The binder covers a short helix and its flanking loops on histidinol-phosphate transaminase from Actinomycetota. The helix offers tryptophan, leucine and threonine side chains to pack against, with acidic residues at one end and in a nearby loop. The binder, a 94-residue minibinder, lays its first two helices over this patch.

Target sequence, possibly one domain of the enzyme: MEARVARIAEERGRVAAALRDLPVDSWPSDANFILFRPRDRAADEVWGALLTHSVLIRNCADWDGLRGCLRVTIGTAEENDRFLHALKESL

Starting binder: SDKEIKDNLTVLIMAGLRALESSGQSKKLRRFRRDVSKLVGKVMKDPKYGKRMGKKLKKLAKKYDAATSRKDKDAVAMDFVELVFKEVEKIENN

Co-folded model of the target and the binder:
């Protein structure tokens, strides 16, 4: 439990740092997910593009207060890398 | 509902990817990836278009689930791929 929590926190930090280098807005979180909003492309389009790379994340774009936002759950380093690679192709 | 539309899109997009990858149609695969994101954007942005397209997606997803062979599943997947191409062509020309 504690080792998994530490690994998630480490990976959350790594993914958050990678997002700061991309054309997205993102918000700090203590949870096992990160909320982000693409700046240059509609979130629904980015969600669809991610899916074409076999990366499924939560589309929050139509929720009140979360317009344009997507939500990625922090997984293993390998899963997070697949997400970041696909996201770079989808923005 | 938006959840139902997203669920059906997930099934059909994954099905189209598999059909195109297994047939080695790399040009169509690249086009599909570009076009599907535009279709998704319009479906979710435009309520009237989204409702009409949602009905088509539901019918295709039901056909896909009902198909029992890989050949029949791939045929439905390719119907979806061609629907995406046709609809995005309309979007880009209007």

Nothing here has been assayed, so all structures and effects on binding are model predictions. Each variant makes one mutation in the current lead, meaning the best design so far.

## Met44→Ser

Binder Met44, on helix 2, rests against the target's Asp44. Serine here is predicted to be severely damaging. The model finds no reliable placement for the binder, perhaps because serine cannot supply the packing that methionine does.

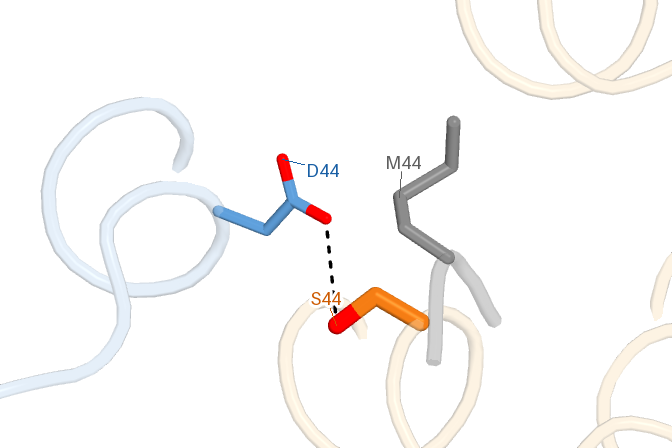
Met44→Ser near target Asp44, with the old side chain in gray, the new one in orange and the target residue in blue. Throughout, dashed lines are the polar contacts of just the one model drawn; a bond that most other predictions lack is treated as absent in the text.

## Gly41→Lys

Binder Gly41, also on helix 2, only grazes target Asp44 and Glu45. The lysine variant is predicted to bind far more weakly, and it has no dependable docked structure. A positive charge beside two acids looks attractive, but there may be too little room for a long side chain.

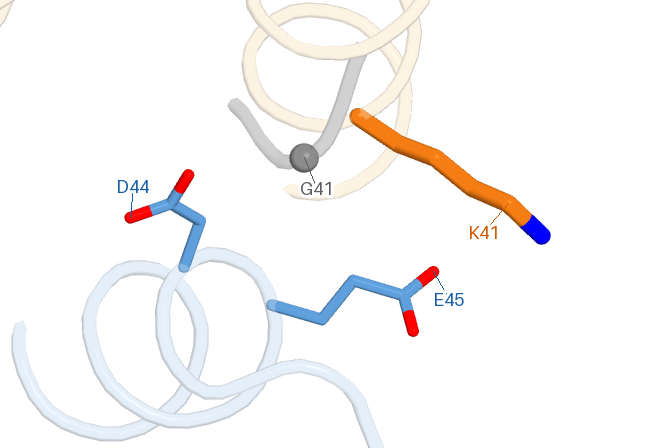
Gly41→Lys beside target Asp44 and Glu45.

## Met44→Arg

This mutation puts a positive charge where binder Met44 meets target Asp44. It is predicted to be strongly deleterious, leaving the binder's position uncertain. Arginine could in principle form a salt bridge, so the result suggests that fit matters more here than complementary charge.

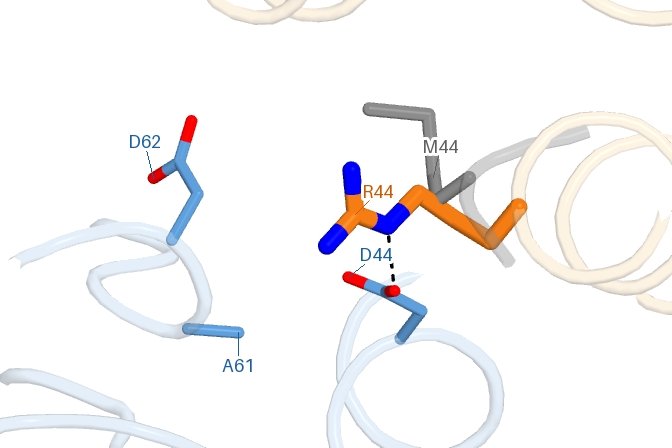
Met44→Arg with target Asp44, Ala61 and Asp62.

## Asp2→Asn

Binder Asp2, at the start of helix 1, sits close to another negative charge, target Asp62. With asparagine, the design is predicted to bind much more tightly, and it becomes the current lead.

Asn2 hydrogen-bonds to that aspartate. The amide is about the size of the carboxylate it replaces, but it is neutral and can donate a hydrogen bond, so it probably turns repulsion into attraction. That appears to outweigh a lost contact between binder Met14 and target Ser54.

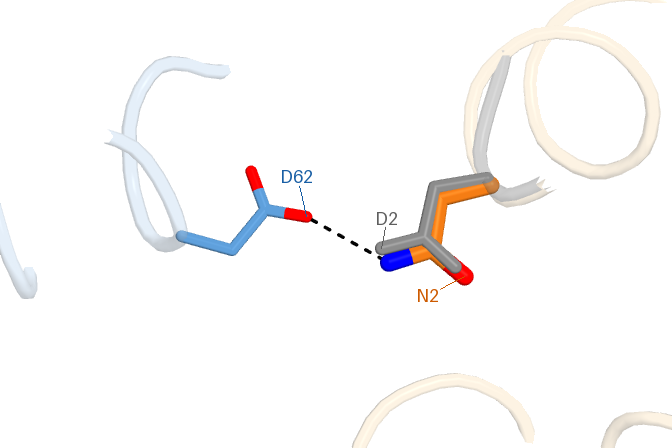
Asp2→Asn next to target Asp62.

## Met44→Tyr

An aromatic ring now replaces the binder methionine that lies against target Asp44. The mutation is predicted to be very harmful, and no trustworthy complex emerges. With serine, arginine and tyrosine all faring badly, the site may need methionine's combination of length, flexibility and nonpolar character.

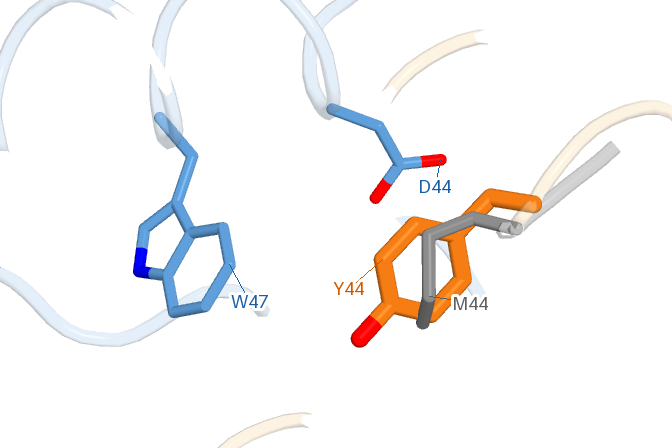
Met44→Tyr superimposed on the earlier design's pose, with target Asp44 and Trp47.

## Arg33→Lys

Binder Arg33, on helix 2, packs against target Thr52 and hydrogen-bonds to its backbone. Lysine is predicted to be neutral, and the current lead keeps arginine.

Lys33 retains the packing but loses the hydrogen bond. Contacts from binder Thr10 to target Leu56 and from binder Val36 to target Thr52 also disappear, which suggests that these interactions are dispensable in this setting.

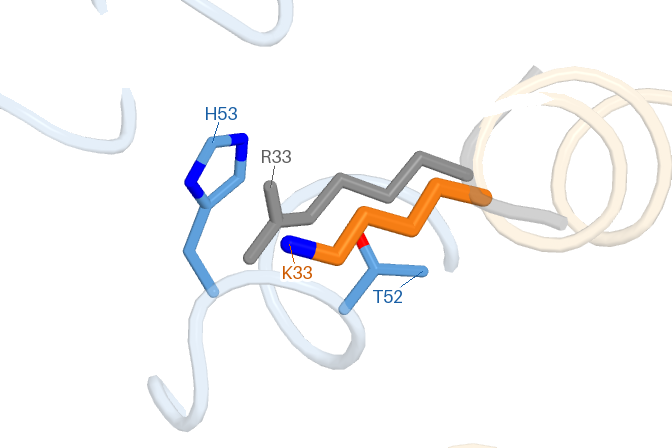
Arg33→Lys alongside target Thr52 and His53.

## Lys6→Met

Binder Lys6, on helix 1, lies against target Trp47 and Asn59, hydrogen-bonds to the latter's backbone, and forms a salt bridge with target Asp62. Methionine is predicted to be highly damaging, with no convincing docking. It mimics lysine's hydrocarbon stem but lacks the charged tip, so the missing polar interactions are the likely cause.

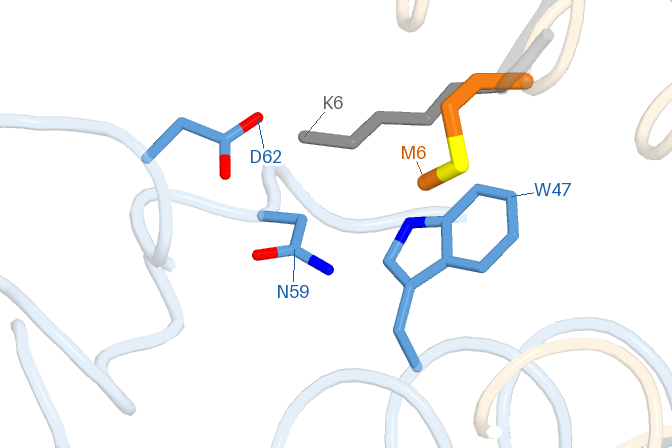
Lys6→Met among target Trp47, Asn59 and Asp62.

## Lys3→Glu

Binder Lys3, on helix 1, has no consistent contact with the target. Reversing its charge is predicted to be beneficial, and Glu3 joins Asn2 in the current lead.

The glutamate hydrogen-bonds to target Trp63, although it also brings a negative charge near target Asp62. Presumably the added hold on this loop is worth more than the repulsion costs.

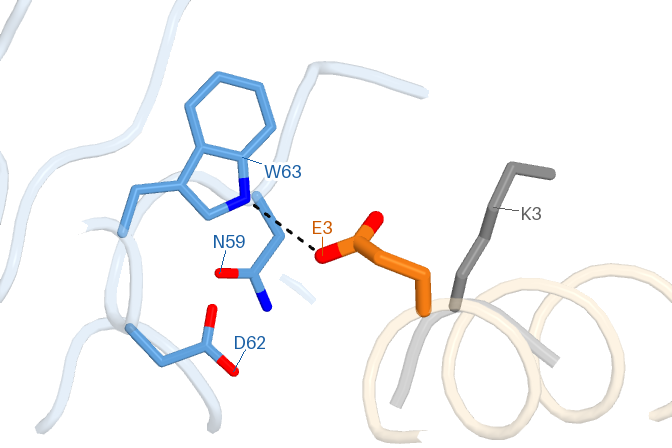
Lys3→Glu with target Asn59, Asp62 and Trp63.

## Ser37→Asn

Binder Ser37, on helix 2, hydrogen-bonds to target Arg41 and, in the starting complex, sits against target Glu45 and Ala49. The asparagine variant is predicted to bind more weakly, so serine stays.

Asn37 touches target Ala49 and bonds to its backbone, giving up the arginine. Binder Val36 and Val40 lose contact with target Thr52 and Asp44, respectively. Binder Glu3 gains a salt bridge to target Arg58 and packing against target Trp63, apparently without making up the loss. The larger side chain may nudge helix 2 out of place.

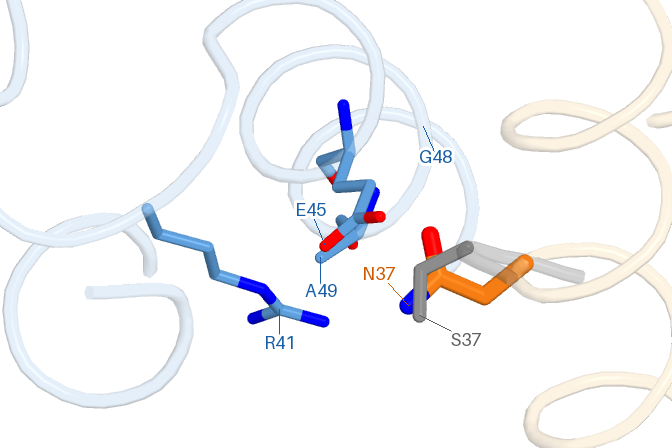
Ser37→Asn facing target Arg41, Glu45, Gly48 and Ala49.

## Leu17→Ala

Binder Leu17, on helix 1, leans on target Thr52. Trimming it to alanine is predicted to be advantageous, and the mutation is carried forward with Asn2 and Glu3.

Ala17 still reaches the threonine. In addition, binder Thr10 and Met14 pick up contacts with target Leu51, and binder Phe32 meets target Thr52. A smaller residue probably lets both helices settle closer, so removing atoms at one position can improve packing around it.

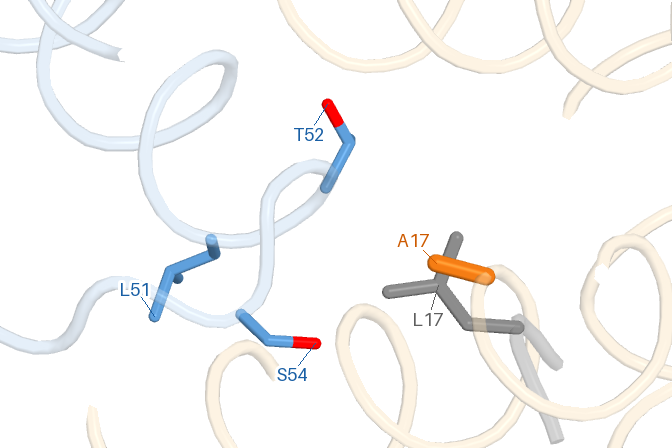
Leu17→Ala near target Leu51, Thr52 and Ser54.

## Met14→Trp

In the current lead, Met14 on helix 1 touches target Leu51 and Ser54. Tryptophan is predicted to be harmful and is not kept. It holds the serine contact but loses the leucine, possibly because a rigid indole cannot follow the surface as methionine does.

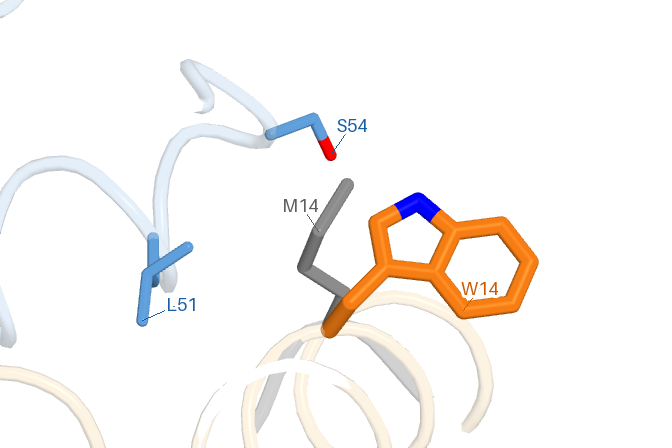
Met14→Trp beside target Leu51 and Ser54.

## Lys6→Thr

A short, branched residue replaces the binder lysine that links target Trp47, Asn59 and Asp62. The effect is predicted to be strongly deleterious, and the binder cannot be placed with confidence. Threonine can form hydrogen bonds, but it has no charge and probably lacks the necessary reach.

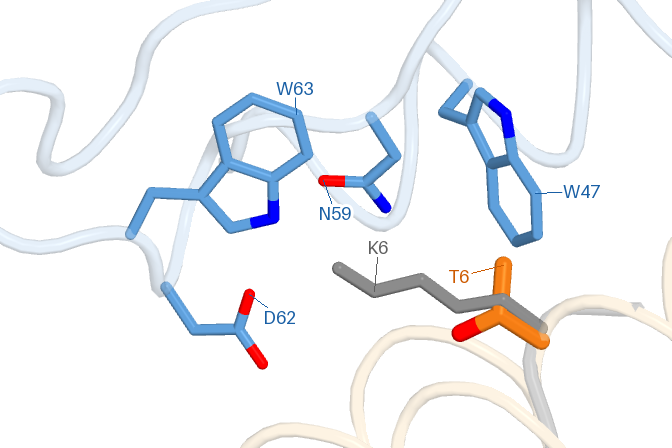
Lys6→Thr overlaid on the earlier design's pose, with target Trp47, Asn59, Asp62 and Trp63.

## Phe32→Thr

Binder Phe32, on helix 2, contacts target Thr52 in the current lead. Swapping it for threonine is predicted to be harmless but no improvement, so phenylalanine stays. The new residue makes no persistent target contact, implying that the ring contributes little.

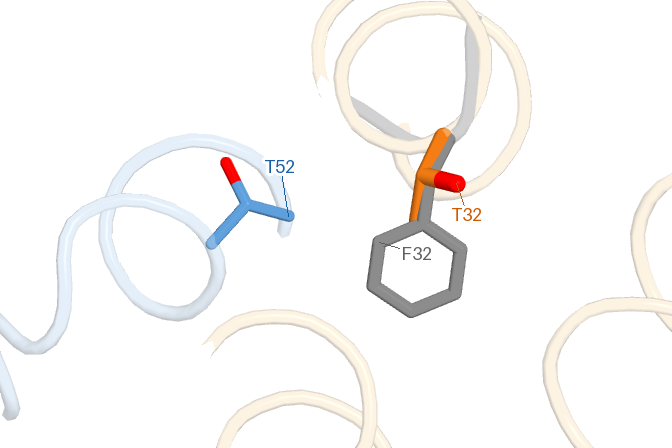
Phe32→Thr with target Thr52.

## Phe32→Val

Here a small nonpolar side chain replaces the same binder ring next to target Thr52. Valine is predicted to be tolerated, leaving the current lead unchanged. It only brushes the threonine, which supports the idea that this position is peripheral.

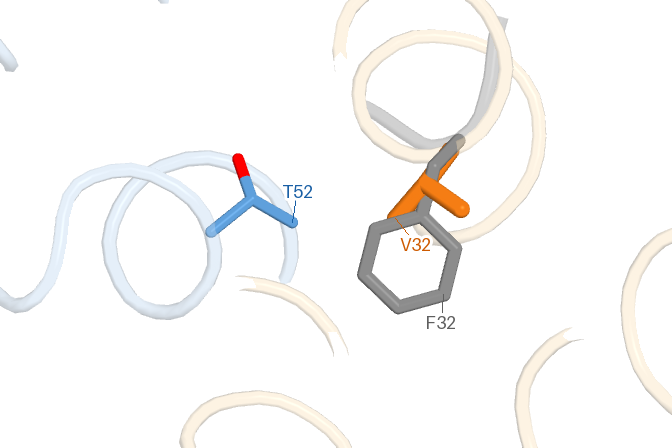
Phe32→Val with target Thr52.

## Ala17→Gln

Binder Ala17 sits against target Thr52. With glutamine there, the design is predicted to bind much more weakly, and its docking becomes unreliable. Leucine's lower standing already hints at limited room, and glutamine may add the cost of burying a polar amide.

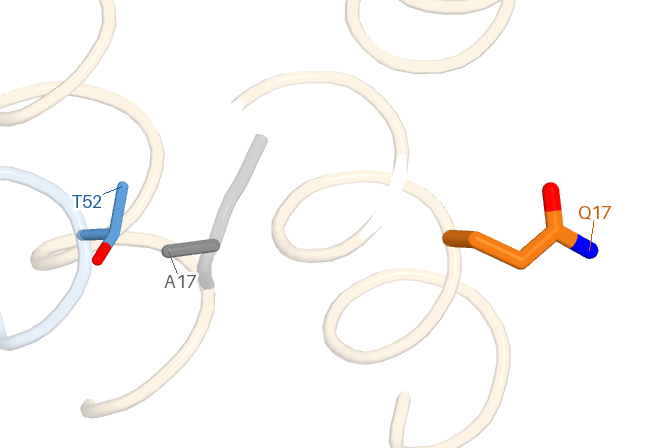
Ala17→Gln mapped onto the earlier design's pose, near target Thr52.

## Lys6→Ala

This mutation cuts binder Lys6, the partner of target Trp47, Asn59 and Asp62, back to a methyl group. It is predicted to be severely damaging, and no well-defined complex results. Losing both the stem's packing and the tip's polar bonds is the probable reason.

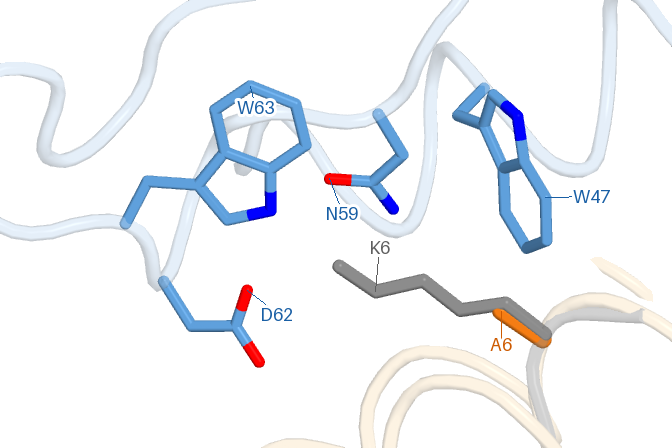
Lys6→Ala superimposed on the earlier design's pose, with target Trp47, Asn59, Asp62 and Trp63.

## Lys6→Met with Glu3 and Ala17

Methionine again replaces binder Lys6 at target Trp47, Asn59 and Asp62, now in a design carrying Glu3 and Ala17. It is predicted to be very harmful here too.

The binder adopts a different pose, in which Met6 touches target Leu56 and Arg58. This suggests that the lysine helps set the binder's orientation, a job that the intervening mutations cannot take over.

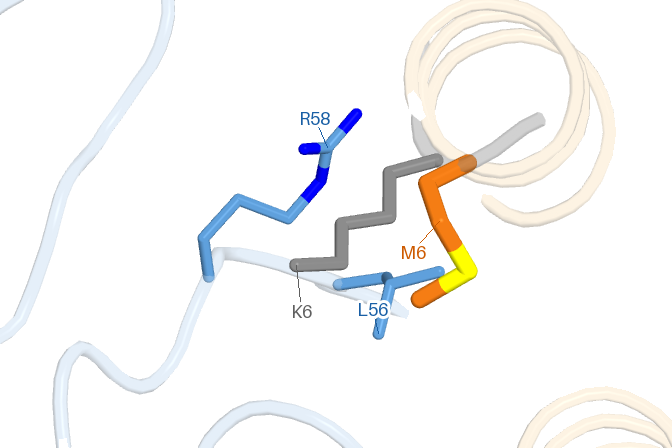
Lys6→Met with the old binder overlaid on the new pose, beside target Leu56 and Arg58.

## Leu9→Lys

Binder Leu9, on helix 1, rests on target Trp47. The lysine variant is predicted to bind far more weakly. The model cannot settle on a binding mode, plausibly because a charge in this nonpolar contact would have to shed water without gaining a partner.

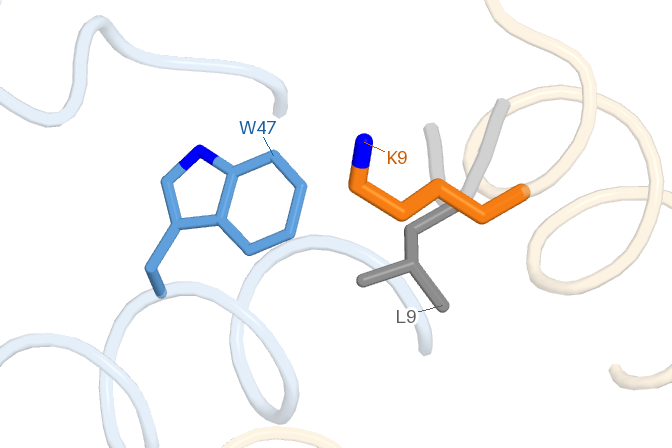
Leu9→Lys next to target Trp47.

## Val40→His

Binder Val40, on helix 2, fits against target Asp44 and Trp47. Histidine is predicted to be highly deleterious and yields no credible docked arrangement. Its ring is probably too large and polar for a spot so near the target helix.

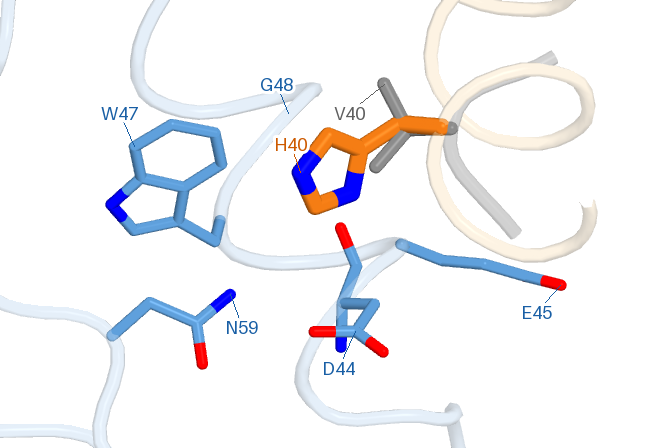
Val40→His among target Asp44, Glu45, Trp47, Gly48 and Asn59.

## What the predictions favor

The best design combines Asp2→Asn, Lys3→Glu and Leu17→Ala, and it is predicted to bind much more tightly than the start, with a confidently modelled interface.

Final binder: SNEEIKDNLTVLIMAGARALESSGQSKKLRRFRRDVSKLVGKVMKDPKYGKRMGKKLKKLAKKYDAATSRKDKDAVAMDFVELVFKEVEKIENN

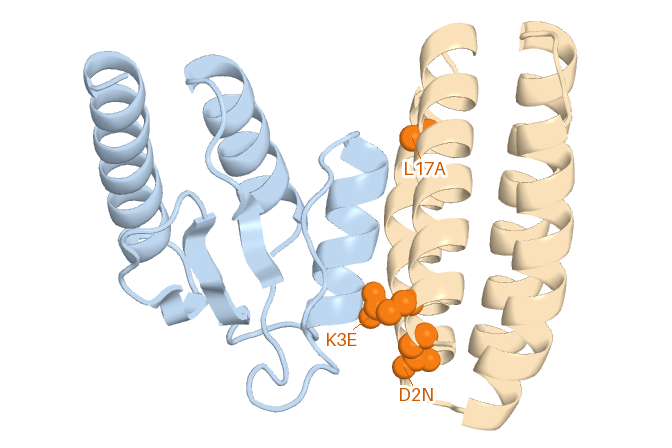
The whole final complex, with the target in pale blue, the binder in pale orange and the side chains that differ from the start as orange spheres.

At the target loop spanning Asn59 to Trp63, the predictions favor specific polar partners. These are a lysine at binder position 6, a neutral hydrogen-bond donor at position 2 and an acceptor such as glutamate at position 3.

Along the target helix, they favor close, mostly nonpolar packing. Binder Leu9 and Val40 cover target Trp47, while binder Thr10, Ile13, Met14 and Val36 gather around target Leu51 and Thr52, although positions 10, 13 and 36 are untested. Among the residues tried, the binder does best with small ones at 17 and 37, glycine at 41 and methionine at 14 and 44. Its positions 32 and 33 are more forgiving.

The predictions argue against replacing binder Lys6, placing aspartate at position 2, or crowding the target helix with bulky or charged side chains, even where a nearby target acid seems to invite a positive charge.